# Editing a nanobody against a winged helix-turn-helix protein

The surface this nanobody covered was mostly helical. One helix ran through it, presenting a glutamate, a histidine and an asparagine among nonpolar side chains, with aromatic residues on either side and the target's N-terminal stretch along one edge. The target was a winged helix-turn-helix domain-containing protein from Pseudomonadota. Every structure and binding effect described here was computed rather than measured.

Target sequence: MPNASYQPSMALREHMLNGERVSLLEAMLLFGVQNPNAEFDRIKKDGFLIKSDRVPMAKILRRINEYAVCKPPEQLPIREIQMTEYWISR

Starting nanobody (VHH): DVQLVESGGGLVQPGGSLRLSCAASGDTSSINSMGWYRQAPGKQRELVATIFSSGRIYYADSVKGRFTISRDNAKNTVYLQMNSLRPEDTAVYYCNAVVKRGPYGYLFYWGQGTLVTVSS

The two are predicted to dock like this:
């Protein structure tokens, strides 16, 4: 049996425990987590505090595009649309 | 590849103590964290404690104040000291190592598991 595996929800948790912020879009696109809120609920049940803040969609897309290619439709007002980013509080 | 070998499980009375060990071998240079998960019959595997290469330590609420994770870097070994054990702590305990290759490249390695039974 292979000793190594990729588990999307655990990768997301490890990333956040390492001090990183993540949006729902990043959780889905970069980690393959289809329901990030379910993982956030599990993290909270384990006793961690999840905090959030509103940020422009453009910030999230810039972060994604350091490592992927995600080009929204030209008409989408990415500087005006607000998204939420999440992190585990210290 | 990373190989993990746990030891130290057993049967203990409530209120007792056990110390688990997990030795890592192989390609250990990229390990981001090591830690312990547990799985009771019919339940999902849950995080118990993790220690990051930075030295950061996290505990699940259910074990805070009773369990202590520590690391011996010279031996690539992590320990879980479990005190004030309760029947609810009965589970198979799995050592875990997370290797990080790049900003989003996470790989999870698991030991074989060691059984801890807490019963009177």
């Amino acid at each position: 049996m292979p000793n190594a595996s990729y588990q999307p929800s655990m990768a997301l948790r490890e990333h956040m425990l390492n001090g990183e912020r993540v949006s729902l879009l990043e959780a889905m696109l970069l980690f393959g987590v289809q329901n990030p809120n379910a993982e956030f609920d599990r993290i909270k049940k384990d006793g961690f505090l999840i905090k959030s803040d509103r940020v422009p969609m453009a910030k999230i897309l810039r972060r994604i595009n350091e490592y992927a290619v995600c080009k929204p439709p030209e008409q989408l007002p990415i500087r005006e649309i607000q998204m939420t980013e999440y992190w585990i509080s210290r | 590849d990373v190989q993990l070998v746990e030891s130290g499980g057993g049967l203990v009375q409530p209120g007792g103590s056990l110390r688990l060990s997990c030795a890592a071998s192989g390609d250990t240079s990229s390990i981001n964290s090591m830690g312990w998960y547990r799985q009771a019959p019919g339940k999902q595997r849950e995080l118990v404690a993790t220690i990051f290469s930075s030295g950061r330590i996290y505990y699940a609420d259910s074990v805070k104040g009773r369990f202590t994770i520590s690391r011996d870097n010279a031996k690539n070994t992590v320990y879980l000291q479990m005190n004030s054990l309760r029947p609810e702590d009965t589970a198979v305990y799995y050592c875990n190592a997370v290797v990080k290759r790049g900003p989003y490249g996470y790989l999870f390695y698991w030991g074989q598991g060691t059984l801890v039974t807490v019963s009177s």

Residues are numbered sequentially along each chain, without an antibody numbering scheme. All three of the nanobody's binding loops (CDR1, CDR2 and CDR3) met the target, as did part of its framework. Each step edited the best nanobody so far, called the baseline.

## Step 1: G105→L

G105, in CDR3, had no lasting contact with the target. In silico, replacing it with leucine raised affinity sharply, and the variant became the baseline.

The leucine rested against target Y6. Covering that ring may have helped, but so may the removal of a flexible glycine, which can make a loop less costly to hold in its bound shape.

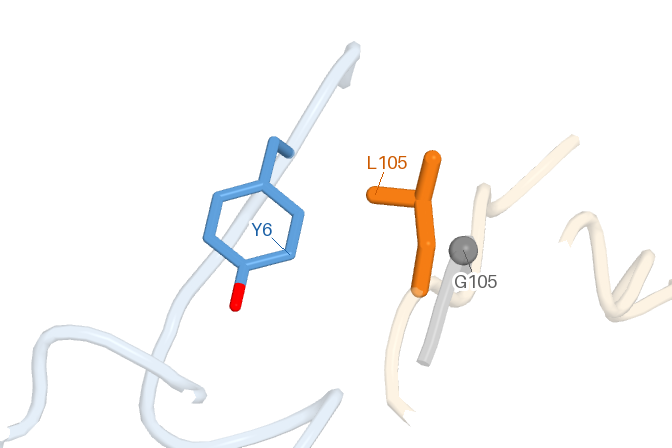
G105→L beside target Y6, with the old residue in gray, the new one in orange and the target in blue. The close-ups each come from a single predicted structure, whose polar contacts are dashed; the text goes by what most predictions agree on, which may be fewer bonds.

## Step 2: R56→L/Y58→H/L105→R/Y106→N

In CDR2, R56 grazed target L17, N18 and G19, while Y58 lay against L17 and F48 and hydrogen-bonded to the L17 backbone. In CDR3, L105 touched target Y6, and Y106 sat among A11, E14, H15 and F31, hydrogen-bonding to H15. The variant's predicted affinity decreased, and the baseline stayed.

H58 kept the tyrosine's contacts, L56 met target N18, and framework D61 gained a backbone hydrogen bond to target D46. However, R105 left the target and N106 only brushed it. The CDR3 losses plausibly outweighed the gains, though no edit was isolated.

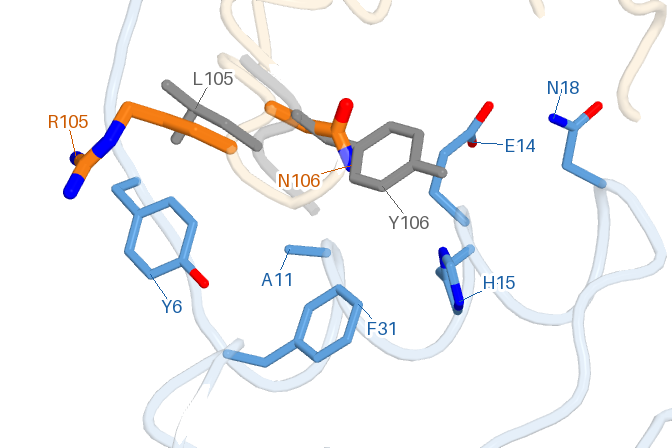
Y106→N and L105→R with target Y6, A11, E14, H15, N18 and F31.

## Step 3: Y58→F

This edit removed the hydroxyl through which Y58 could bond to the backbone of target L17. In the modelled complex, the variant bound about as favorably as the baseline and was not kept.

F58 lost the hydrogen bond but still covered target L17 and F48, suggesting that the ring did most of the work on this nonpolar patch.

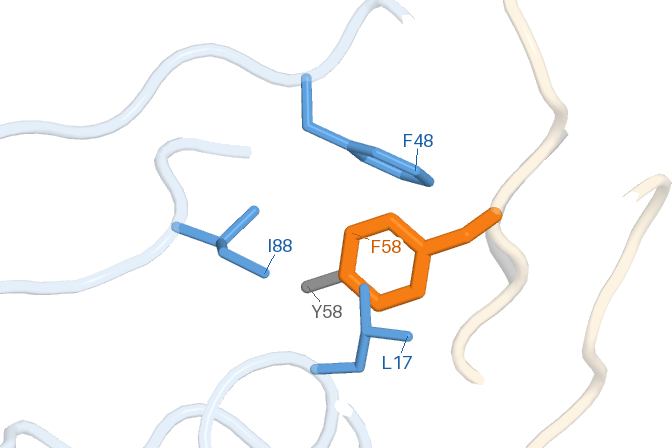
Y58→F with target L17, F48 and I88.

## Step 4: Y104→T

Y104, in CDR3, spanned target H15, L30, F31 and Y67. For binding, threonine was predicted to be detrimental, so tyrosine stayed.

T104 reached only target F31. A short, branched side chain probably could not cover a patch this broad and rich in rings.

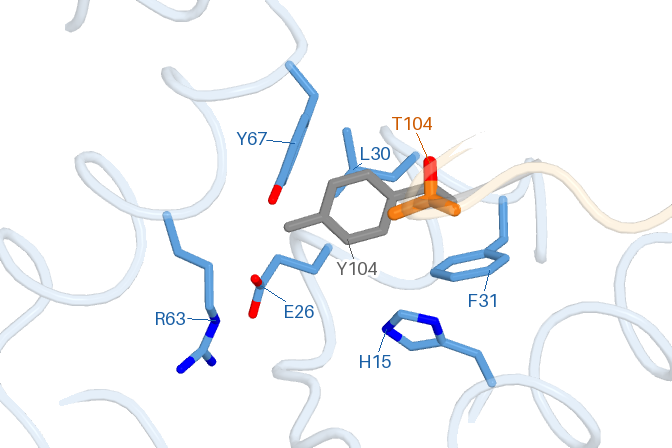
Y104→T with target residues including H15, L30, F31 and Y67.

## Step 5: Y106→M

Y106 nestled against target A11, E14, H15 and F31, with a hydrogen bond to H15. In silico, methionine lowered affinity greatly and was discarded.

The variant could not be placed reliably on the target, leaving no new contacts to read. Methionine offers neither a flat ring nor a hydroxyl, so nonpolar bulk alone seemed insufficient here.

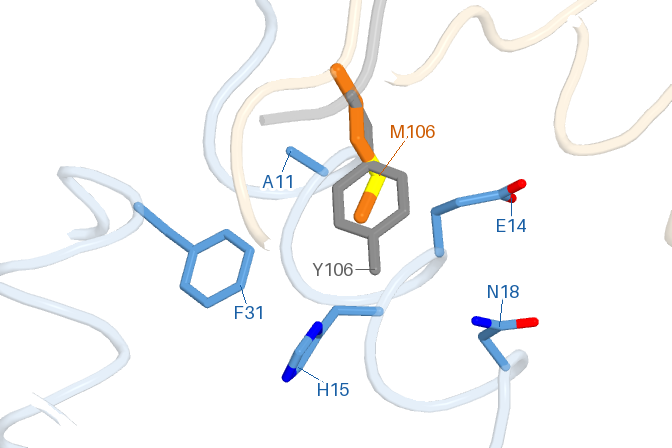
Y106→M with target A11, E14, H15, N18 and F31.

## Step 6: L105→A/Y106→M/F108→G/Y109→P

All four edits fell in CDR3. L105 touched target Y6, Y106 held its site around H15, and F108 covered M10 and A11, while Y109 had no consistent partner. Predicted affinity fell steeply, and the baseline stood.

Again, no dependable binding arrangement emerged. Y106→M had caused a large drop alone, so the other edits could not be judged, although glycine and proline might also have disturbed the loop's shape.

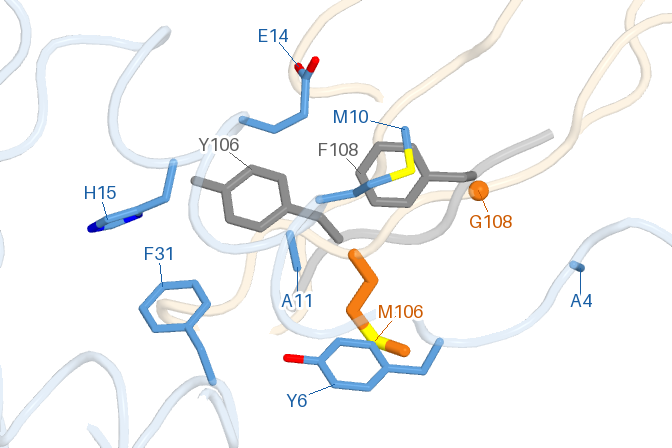
Y106→M and F108→G with target residues including M10, A11, E14, H15 and F31.

## Step 7: L105→I

Isoleucine moved the branch point of L105, which lay on target Y6, closer to the backbone. The modelled variant bound about as well as the baseline, and leucine remained.

I105 made no persistent target contact. That argued against Y6 packing as the main source of the gain in step 1. A loop stiffened by replacing glycine would fit both results.

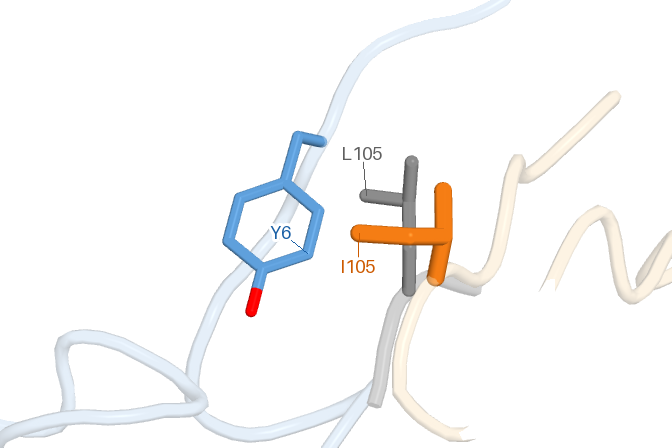
L105→I beside target Y6.

## Step 8: F52→I

F52, in CDR2, lay across target E14, L17 and N18. Isoleucine was computed to be detrimental to binding and was dropped.

I52 only skimmed those three residues. Although still hydrophobic, it probably lacked the reach to settle against the helix.

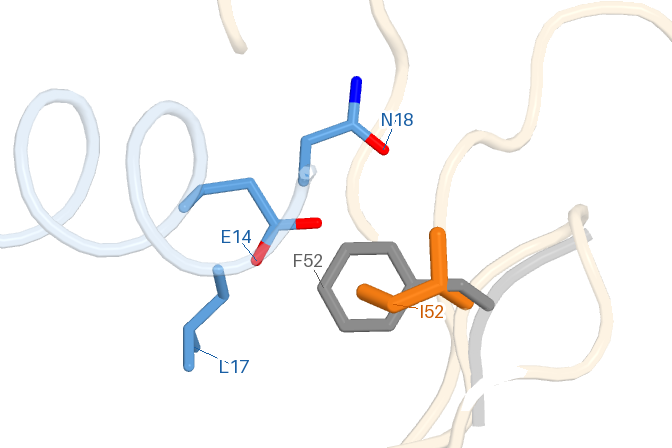
F52→I with target E14, L17 and N18.

## Step 9: F52→M/Y58→F/Y59→D/F108→H

In CDR2, F52 covered target E14, L17 and N18, Y58 held L17 and F48, and Y59 had no regular contact. In CDR3, F108 lay on target M10 and A11. In silico, the combination raised affinity, and all four edits entered the baseline.

M52 packed against target L17, F58 kept L17 and F48, and D59 grazed D46 and F48. H108 touched target M10 and made a backbone hydrogen bond with S5, as F108 had in the starting design. Two unedited binder residues also gained hydrogen bonds: D61 to target D46, backbone to backbone, and Y106 to target N18. The nanobody may have seated itself a little differently, but no single edit could take the credit.

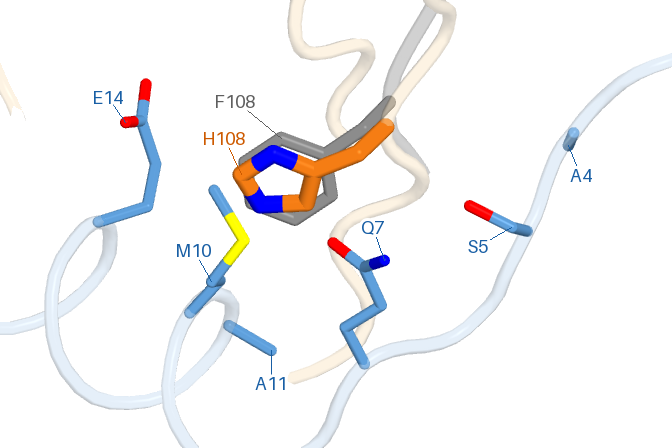
F108→H with target A4, S5, Q7, M10, A11 and E14.

## Step 10: V98→P

V98, near the start of CDR3, leaned on target E14. The proline variant's predicted affinity decreased sharply, so valine stayed.

P98 still touched E14, so the contacts did not explain the loss. Proline restricts the backbone and removes its amide hydrogen, which may have upset the base of the loop.

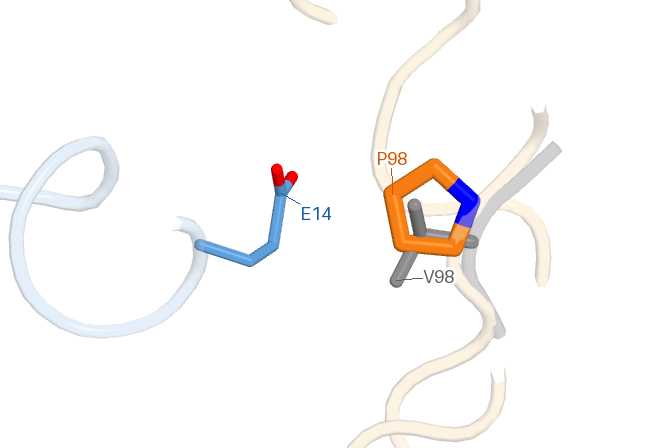
V98→P beside target E14.

## Step 11: D59→E/Y104→D/Y106→F/L107→V

D59 brushed target D46 and F48, and L107 in CDR3 touched Y6. Binder Y104 and Y106 covered the area around target H15 and F31, with Y106 bonding to H15 and N18. In the model, this variant bound far less favorably than the baseline and was set aside.

Its position on the target was too uncertain to assign contacts. Putting a charged aspartate against a largely nonpolar patch and removing the Y106 hydroxyl were both plausible costs.

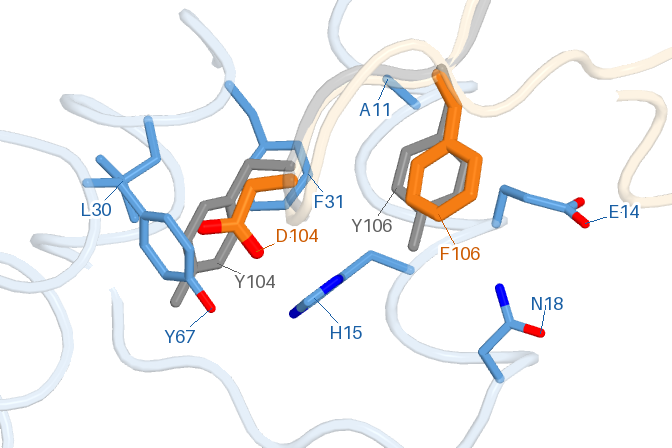
Y106→F and Y104→D with target residues including H15, N18, L30, F31 and Y67.

## Step 12: S33→A/Y104→F/Y106→F/Y109→D

S33, in CDR1, hydrogen-bonded to target E14, and Y106 to H15 and N18. Y104 covered target H15, L30, F31 and Y67, while Y109 now rested on N3 and A4. Together the edits were predicted to be highly detrimental, and none was kept.

F104 retained all four partners. However, A33 and F106 lost their hydrogen bonds, F106 also lost target F31, and D109 had no stable contact. The missing bonds to the central helix were a likely cause, though the effects could not be separated.

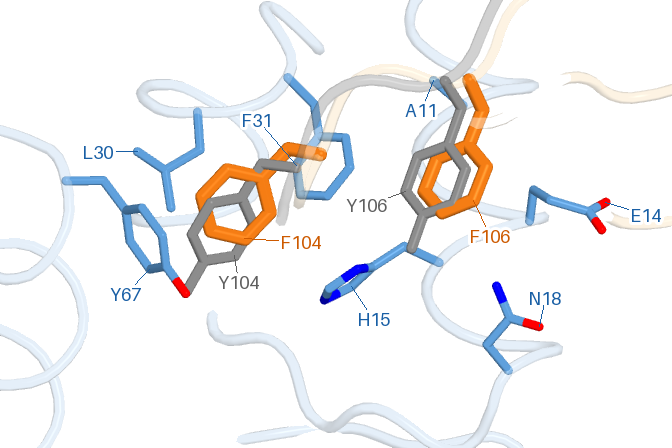
Y106→F and Y104→F with target residues including E14, H15, N18, F31 and Y67.

## Step 13: S29→F

S29, in CDR1, made no sustained contact with the target. In silico, phenylalanine left affinity essentially unaltered, and the baseline kept its serine.

F29 found no partner either, so the added ring was presumably too far from the target to matter.

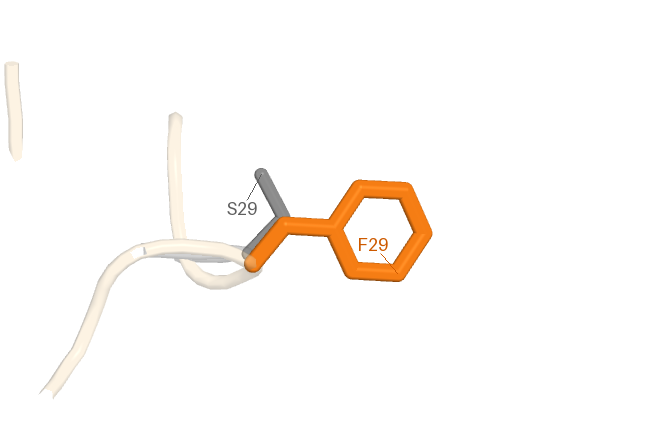
S29→F, with no target residue close enough to be drawn.

## Step 14: T50→S

T50, in CDR2, lightly touched target L17. The serine variant's computed affinity decreased, and threonine stayed.

S50 lost even that touch. So faint a contact was a thin explanation, and the missing methyl group may also have supported neighboring binder side chains.

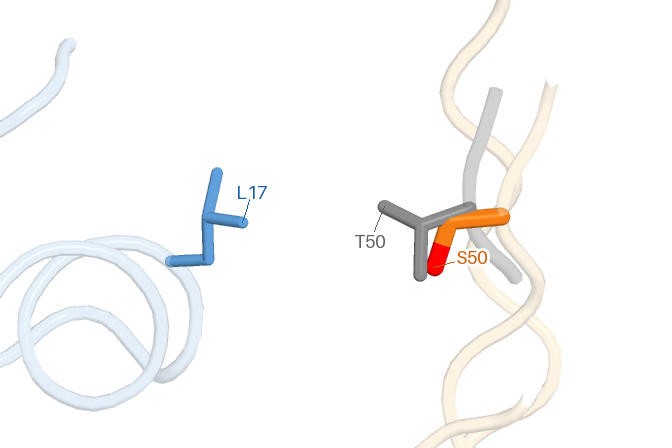
T50→S beside target L17.

## Step 15: Y104→F

This edit took only the hydroxyl from Y104, whose side chain met target H15, L30, F31 and Y67. The modelled variant bound about as favorably as the baseline, which was retained.

F104 kept all four contacts. Set beside the threonine result, this pointed to the ring as the useful feature, and suggested that the loss in step 12 came from the other edits.

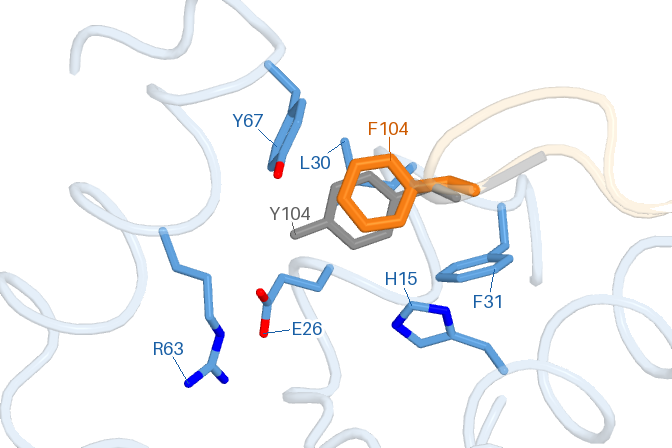
Y104→F with target residues including H15, L30, F31 and Y67.

## Step 16: F58→L/L105→K/L107→V/Y109→K

F58 lay on target L17 and F48. Binder L105 and L107 both touched target Y6, and Y109 met N3 and A4. For binding, the combination was predicted to be strongly detrimental, and it was discarded.

L58 kept target F48 but traded L17 for D46, and none of the three new CDR3 residues held a contact. Binder M52 gained target E14, while D61 lost its backbone bond to D46. Loosening both edges of the interface at once probably accounted for the drop.

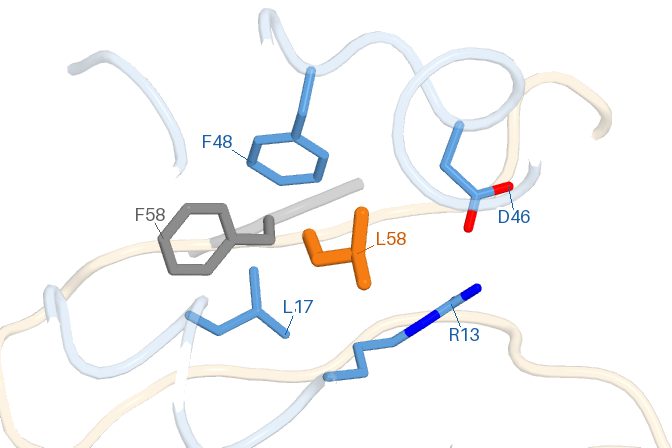
F58→L with target R13, L17, D46 and F48.

## Step 17: N32→K

N32, in CDR1, hydrogen-bonded to both target E14 and N18. In silico, lysine lowered affinity greatly, so asparagine stayed.

K32 merely grazed the two residues, and binder Y106 lost its own bond to N18. Lysine can pair with glutamate, but here it was probably too long for an arrangement that suited a compact amide.

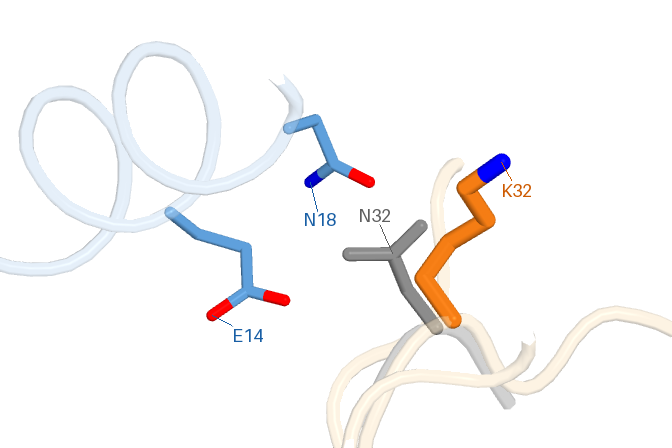
N32→K with target E14 and N18.

## The resulting design: F52→M/Y58→F/Y59→D/G105→L/F108→H

The best design overall came from step 9 and carried the leucine from step 1. It was predicted to bind far better than the starting nanobody, with a confidently modelled interface.

Final sequence: DVQLVESGGGLVQPGGSLRLSCAASGDTSSINSMGWYRQAPGKQRELVATIMSSGRIFDADSVKGRFTISRDNAKNTVYLQMNSLRPEDTAVYYCNAVVKRGPYLYLHYWGQGTLVTVSS

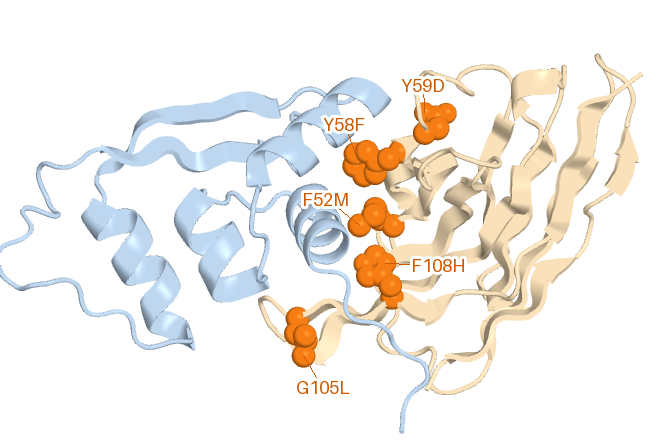
The whole final complex, with the target in pale blue, the binder in pale orange and the side chains that differ from the start as orange spheres.

## What this target wants from a binder

At the center, the predictions favor well-placed hydrogen-bonding groups facing target E14, H15 and N18: asparagine at binder position 32, tyrosine at 106 and probably serine at 33, which was never edited alone. Beside them, they favor an aromatic ring at 104, either tyrosine or phenylalanine, to cover target H15, L30, F31 and Y67.

Around target L17 and F48, they favor a ring at binder position 58, threonine over serine at 50, and a side chain with reach at 52. Methionine at 52, aspartate at 59 and histidine at 108 are supported only as a group, together with F58. Near the target's N-terminus, leucine or isoleucine at binder position 105 is preferred to glycine, and L107 and Y109 appear worth keeping, though they were changed only in combinations.

The predictions argue against shrinking 104, replacing the tyrosine at 106, and putting isoleucine at 52 or proline at 98. They also disfavor lysine at 32, where an opposite charge near target E14 did not make up for the hydrogen bonds it displaced.